Designing a nanobody against dynein light chain

This site on dynein light chain from Cyclophyllidea tapeworms poses a mixed chemical problem. Acidic and basic side chains lie beside nonpolar ones on a helical surface, while neighbouring loops offer backbone groups and a tyrosine ring. A binder has to cover the nonpolar patches while giving partners to the polar groups it takes out of water.

Target sequence: MKMASRYNRGRHSGKVYDITISIADMSKKMQDFIIEQVVECLNKGWHPKKMCRFIRERCNEKYGPSWDCFVSREYYGSFAYVPRHLIGFELNGLSFLIFKGT

Starting nanobody: QVQLQESGGGLVQAGGSLRLSCAASGSIGRIIQRGWYRQAPGKQRELLASIFSSGSTDYADSVKDRFTISRDNAKNTVYLQINSLKPEDTAVYYCNSVAFDDSGILRDYWGQGTQVTVSS

Co-folded model of the target and the binder:
Amino acid sequence: MKMASRYNRGRHSGKVYDITISIADMSKKMQDFIIEQVVECLNKGWHPKKMCRFIRERCNEKYGPSWDCFVSREYYGSFAYVPRHLIGFELNGLSFLIFKGT
Amino acid sequence: QVQLQESGGGLVQAGGSLRLSCAASGSIGRIIQRGWYRQAPGKQRELLASIFSSGSTDYADSVKDRFTISRDNAKNTVYLQINSLKPEDTAVYYCNSVAFDDSGILRDYWGQGTQVTVSS
């Protein structure tokens, strides 16, 4: 018997992994690396500000500078980025935008 | 559809060991993390151990000296070796997988749980 599928694991796991990729110009391998960093941050219970710093630093280490990470409830903007180095996703009502700057 | 099946629970005396297994079946997309949780009566569920697709592992401080997570990717199975068991380790143990589904949505998948009971 299959229980209802749930994305929300709050009370049961202490963390919620309700993540939906909204835009990706990025290889699947790189996407998985970045999402792995996000999941690690959520397991640690870190505030979004610290998450952004951690993810940016990990991307710089793994893929070279200069990565940026933004988190907000809503973005409007236009910017240049290195092709194939952009991902955006929604997490718990917040929008994360991560890219490698030109 | 992803299904997770735990096994290896049971009754054990304090100081003993068990190896829990969690086999995944069905269509699992890109796996980001697999993990083990437990929930004792009257307590919140806690994350014990994680293994990421990269192979990196992480442990709760309460168990890092006694528990070891490992995996066999060919069998789609993760294991939790639980040593030096204490009565306070008594709980239902759940395996979990975090993976993208075919639609590209990151989802949690849970087993039904396996009881571990540690007698003094």

All structures and binding effects described here come from computer prediction, not from experiment. Residues are numbered sequentially along each chain, not by an antibody scheme, and CDR1 to CDR3 are the nanobody's binding loops. Each variant is compared with the baseline, the best design up to that point.

1. Q: Binder Arg107, in CDR3, hydrogen-bonds to target Tyr7. What does R107T do? A: Computed binding stays about level, and the baseline is unchanged. Thr107 only grazes target Tyr17, but the binder shifts and its framework Tyr37 gains a hydrogen bond to that residue. One polar contact may be offsetting the loss of another.

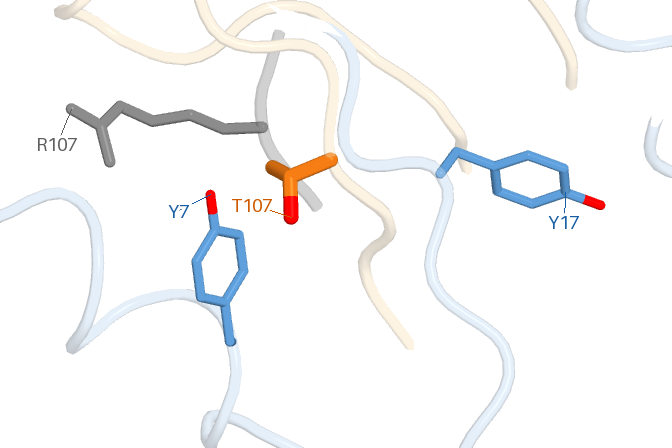
R107T beside target Tyr7 and Tyr17, with the old side chain gray, the new one orange and target residues blue. Throughout, dashed lines are the polar contacts of just the one model drawn; the text goes by what most predictions agree on, which may be fewer bonds.

2. Q: In CDR3, binder Val98 rests against target Tyr17, and binder Phe100 against target Ile21 and Ile35. How does V98N/F100G fare? A: This variant is expected to be a much weaker binder and is dropped. No reliable bound arrangement emerges. Losing nonpolar surface is a likely cause, though neither replacement can be blamed individually.

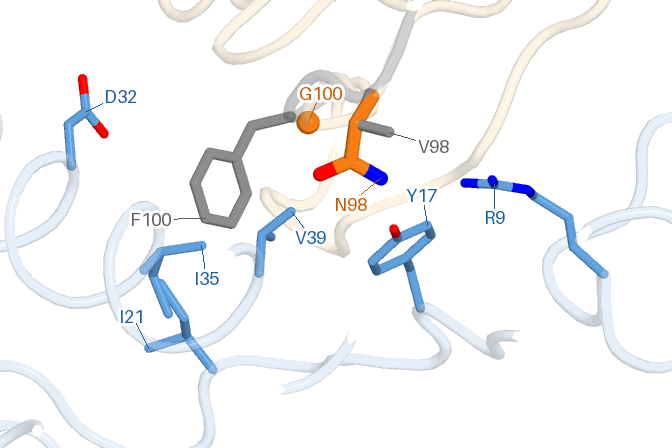
V98N/F100G laid onto the baseline pose, with target residues including Tyr17, Ile21 and Ile35.

3. Q: Binder Arg30, in CDR1, forms a salt bridge with target Asp32 and lies against the similarly charged target Lys28. What follows from R30Q? A: Computed binding goes down sharply, so arginine stays. The variant cannot be placed with confidence. Neutral glutamine cannot form the salt bridge, which plausibly matters more than any repulsion from the lysine.

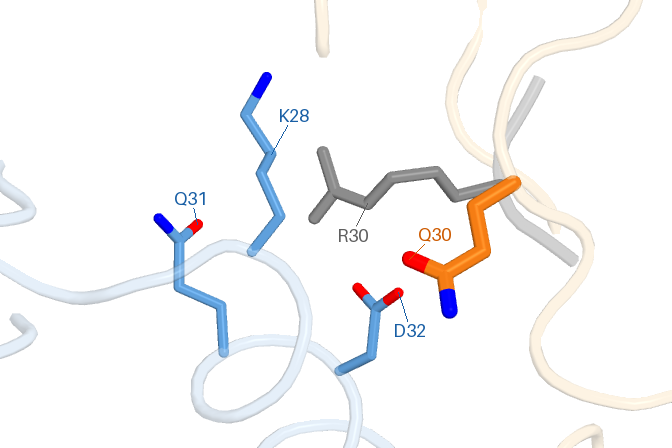
R30Q laid onto the baseline pose, near target Lys28, Gln31 and Asp32.

4. Q: What happens when R107P puts proline in place of the binder arginine that hydrogen-bonds to target Tyr7? A: The replacement is predicted to impair binding severely and is not kept. There is no dependable pose to inspect. Since threonine is tolerated here, the likely trouble is proline itself, which restricts the backbone and lacks an amide hydrogen.

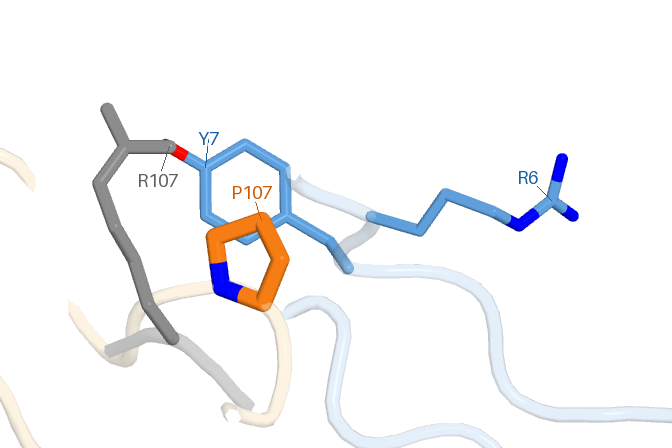
R107P laid onto the baseline pose, near target Arg6 and Tyr7.

5. Q: R107N exchanges the same arginine, the partner of target Tyr7, for a short amide. How does it compare? A: It is predicted to improve binding and becomes the baseline. Asn107 merely brushes target Lys15, but the pose moves: binder Gln33 and Tyr37 gain hydrogen bonds to target Tyr17, and binder Asp108 gains one to the backbone of target Val16. The benefit seems indirect, and the Tyr37 bond alone is unlikely to explain it, since R107T has that too.

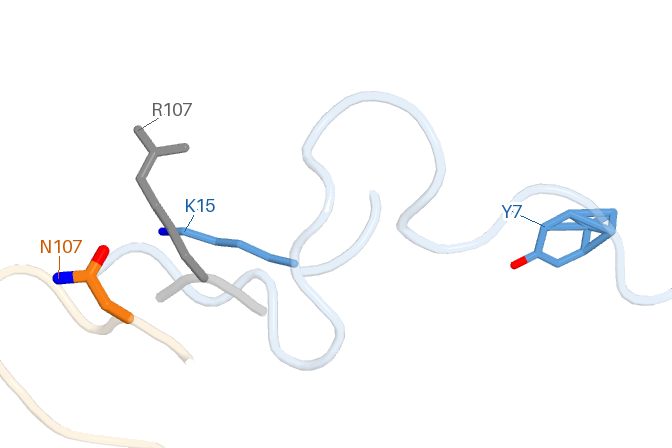
R107N with target Tyr7 and Lys15.

6. Q: Binder Arg30 still touches target Lys28 and pairs with target Asp32. What is the effect of R30Y? A: The variant is expected to be a far weaker binder and is set aside. Its position on the target is uncertain. With both an amide and an aromatic ring faring badly, this position probably needs arginine's charge or reach.

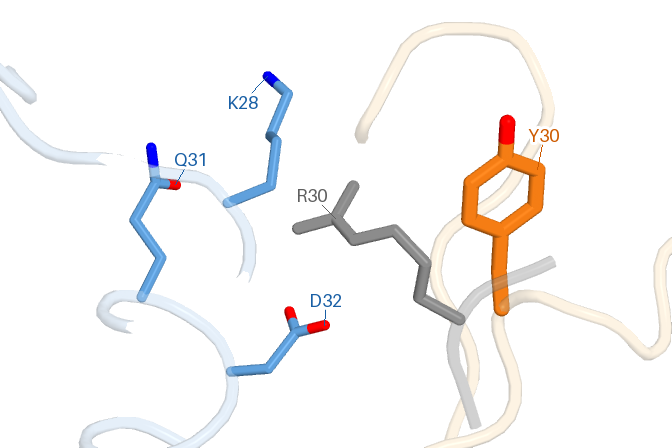
R30Y laid onto the baseline pose, beside target Lys28, Gln31 and Asp32.

7. Q: Binder Asp108, in CDR3, contacts target Lys15 and hydrogen-bonds to the backbone of target Val16. What comes of lengthening it with D108E? A: Computed binding goes down, and aspartate remains. In a shifted pose, Glu108 lies against target Lys15 and Tyr17 without the backbone bond, and binder Trp110 loses contact with target Val16. The charge is the same, so the extra methylene probably spoils the geometry.

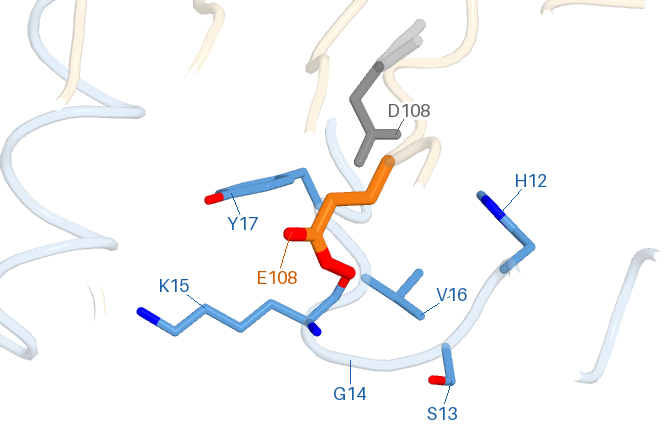
D108E with target residues including Lys15, Val16 and Tyr17.

8. Q: Binder Asp58, in CDR2, makes a salt bridge with target Lys44. How does D58F fare? A: This variant is expected to be a stronger binder and is carried forward. Phe58 settles against target Asn43. As the pose adjusts, binder Asp108 gains contact with target Val16, while binder Tyr37 loses its bond to target Tyr17. A broad ring may offer more than the salt bridge, whose charges must compete with water.

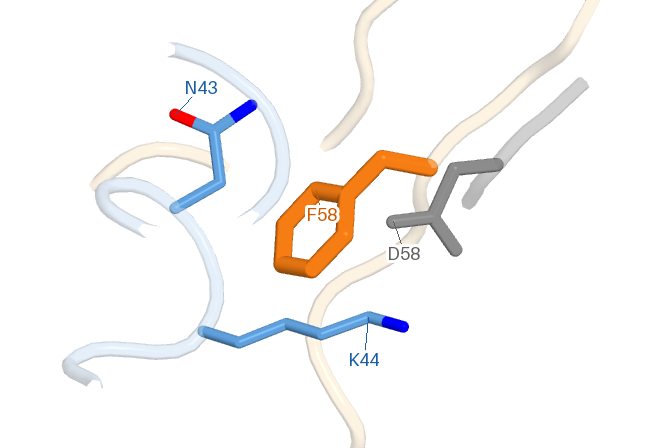
D58F with target Asn43 and Lys44.

9. Q: Binder Phe58 now rests on target Asn43. What does F58L change? A: It is predicted to impair binding greatly, so phenylalanine stays. Leu58 still touches target Asn43, and binder Tyr37 regains its bond to target Tyr17, but binder Leu106 loses a backbone hydrogen bond to target Lys15. The ring's size or flatness may matter more than nonpolar character alone, though the contacts do not fully explain so large a drop.

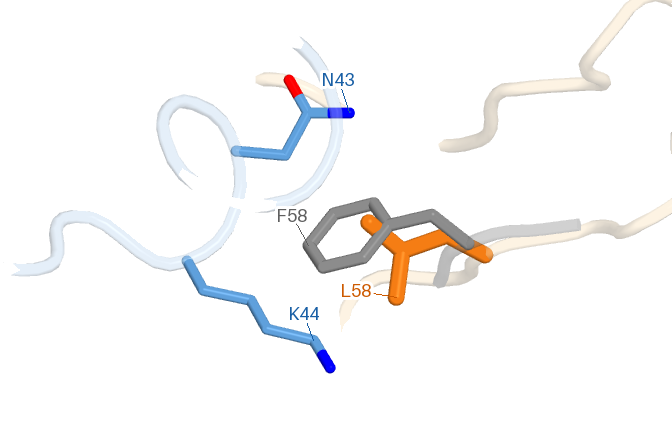
F58L with target Asn43 and Lys44.

10. Q: Binder Ile105, in CDR3, lies against target Thr20. What results from I105T? A: Computed binding hardly moves, and isoleucine is retained. Thr105 hydrogen-bonds to target Thr20, apparently an even trade for the nonpolar contact.

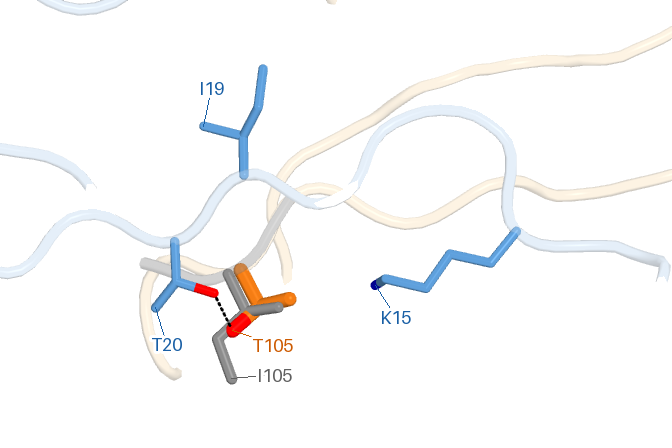
I105T with target Lys15, Ile19 and Thr20.

11. Q: Binder Val98 sits against target Tyr17. How does the larger side chain of V98Y perform? A: Computed binding goes down steeply, and valine stays. Tyr98 touches target Val16 and Tyr17 and hydrogen-bonds to the backbone there. The binder shifts, gaining CDR2 contacts with target Glu36, Asn43 and Lys44, while its Asp108 no longer packs against target Val16. The added contacts do not explain the result, but the bulky ring may force a poorer overall fit.

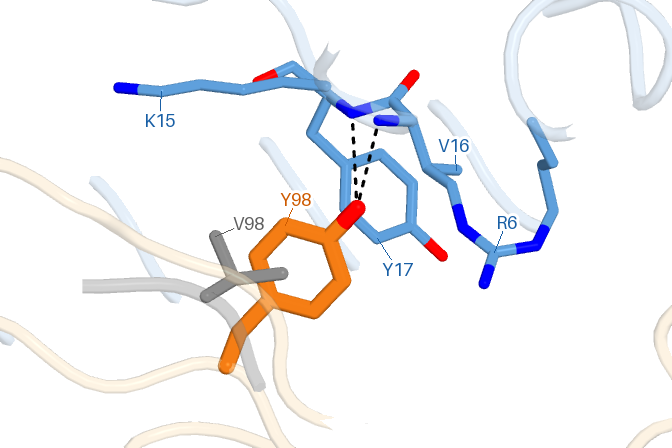
V98Y with target Arg6, Lys15, Val16 and Tyr17.

12. Q: Binder Phe100 covers target Ile21 and Ile35. What does adding a hydroxyl through F100Y do? A: The variant is expected to be a weaker binder and is not adopted. Tyr100 keeps target Ile21 but loses Ile35, although binder Tyr37 and Ser50 gain hydrogen bonds to target Tyr17 and Asn43, respectively. A polar hydroxyl probably suits this nonpolar patch poorly.

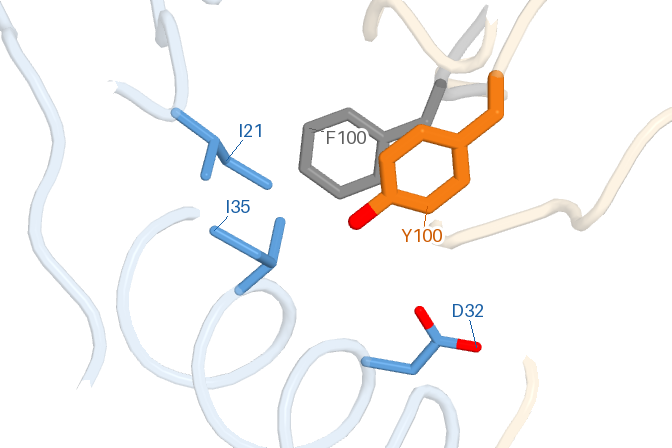
F100Y with target Ile21, Asp32 and Ile35.

13. Q: Binder Ser56, in CDR2, makes only glancing contact with target Glu36. What happens with S56D? A: Binding is predicted to stay much the same, so the baseline holds. Asp56 brings a negative charge near target Glu36, while binder Phe58 gains contact with target Lys44. Any repulsion appears mild or compensated.

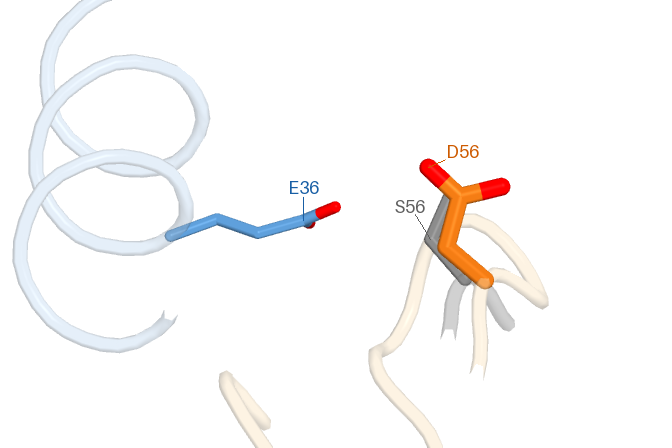
S56D with target Glu36.

14. Q: I105R replaces the binder isoleucine next to target Thr20 with a long, charged side chain. What is the result? A: The variant is expected to bind about equally well and is not carried forward. Arg105 also rests on target Thr20. With three quite different side chains performing alike, this position seems permissive.

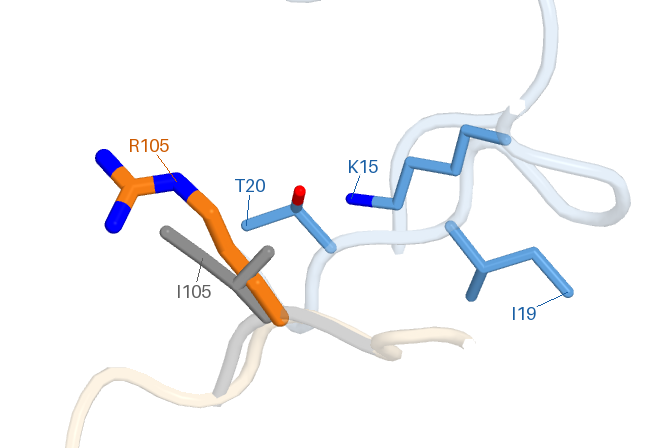
I105R with target Lys15, Ile19 and Thr20.

15. Q: Binder Ser53 and Ser56, both in CDR2, scarcely reach target Glu36. How does S53P/S56R fare? A: Computed binding goes up, and this variant becomes the baseline. Pro53 still only grazes target Glu36, while Arg56 forms a salt bridge with target Glu40 despite the nearby positive charge of target Lys44. The pose shifts, bringing binder Ile32 against target Val39 and binder Gln33 against target Tyr17, and binder Ser50 hydrogen-bonds to target Asn43. The salt bridge may help and proline may stiffen the loop, but their effects cannot be separated.

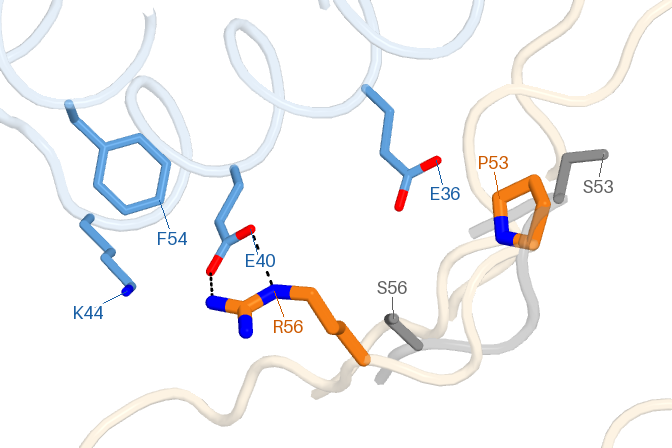
S53P/S56R with target Glu36, Glu40, Lys44 and Phe54.

16. Q: Binder Ser54, in CDR2, hydrogen-bonds to target Glu36. What does S54K do? A: It is predicted to impair binding, so serine is kept. Lys54 loses that bond and lies near the positive target Lys62. Among other changes, binder Pro53 closes onto target Glu36 and binder Gln33 stops packing against target Tyr17. Lysine probably reaches past the acid, exchanging a hydrogen bond for repulsion.

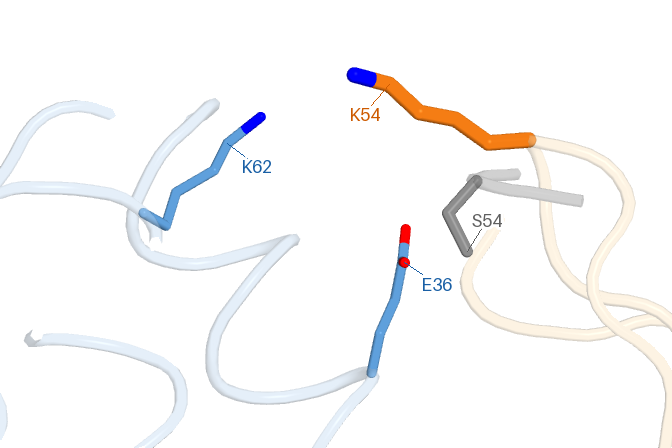
S54K with target Glu36 and Lys62.

The best design overall is variant 15, which carries S53P/S56R/D58F/R107N. It is expected to be a much stronger binder than the starting nanobody, and its interface is predicted with confidence.

Final sequence: QVQLQESGGGLVQAGGSLRLSCAASGSIGRIIQRGWYRQAPGKQRELLASIFPSGRTFYADSVKDRFTISRDNAKNTVYLQINSLKPEDTAVYYCNSVAFDDSGILNDYWGQGTQVTVSS

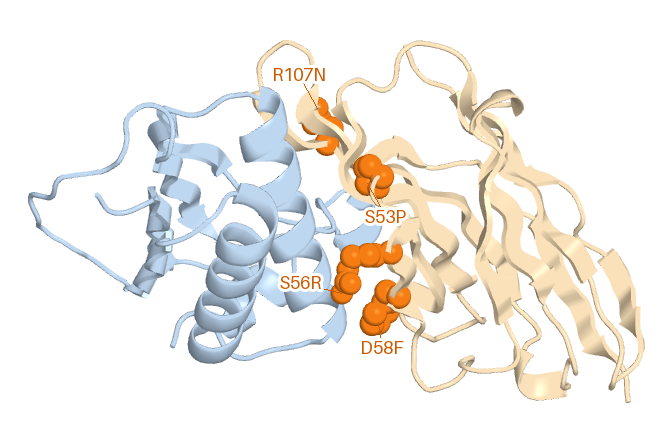
The whole final complex, with the target pale blue, the binder pale orange and side chains that differ from the start as orange spheres.

Along the target's helical surface, the predictions favor arginine at binder position 30 to pair with target Asp32, a small hydrogen-bonding residue at binder 54 for target Glu36, and phenylalanine at binder 58 against target Asn43 and Lys44. Binder Pro53 and Arg56 are favored as a pair, with the arginine reaching target Glu40. Binder Ile32, Gln33 and Phe52 surround target Val39 in the model, although no variant tests them.

In CDR3, the predictions favor compact Val98 against target Tyr17, nonpolar Phe100 over target Ile21 and Ile35, and short, acidic Asp108 for the backbone of target Val16. Asparagine is preferred at binder 107, apparently for its effect on other contacts, while binder 105 accepts varied chemistry.

The predictions argue against glutamine or tyrosine at binder position 30, lysine at 54, leucine at 58, tyrosine at 98 or 100, proline at 107 and glutamate at 108, and against stripping the nonpolar side chains from 98 and 100 together. They favor side chains of matching length, shape and charge over those that simply add contacts.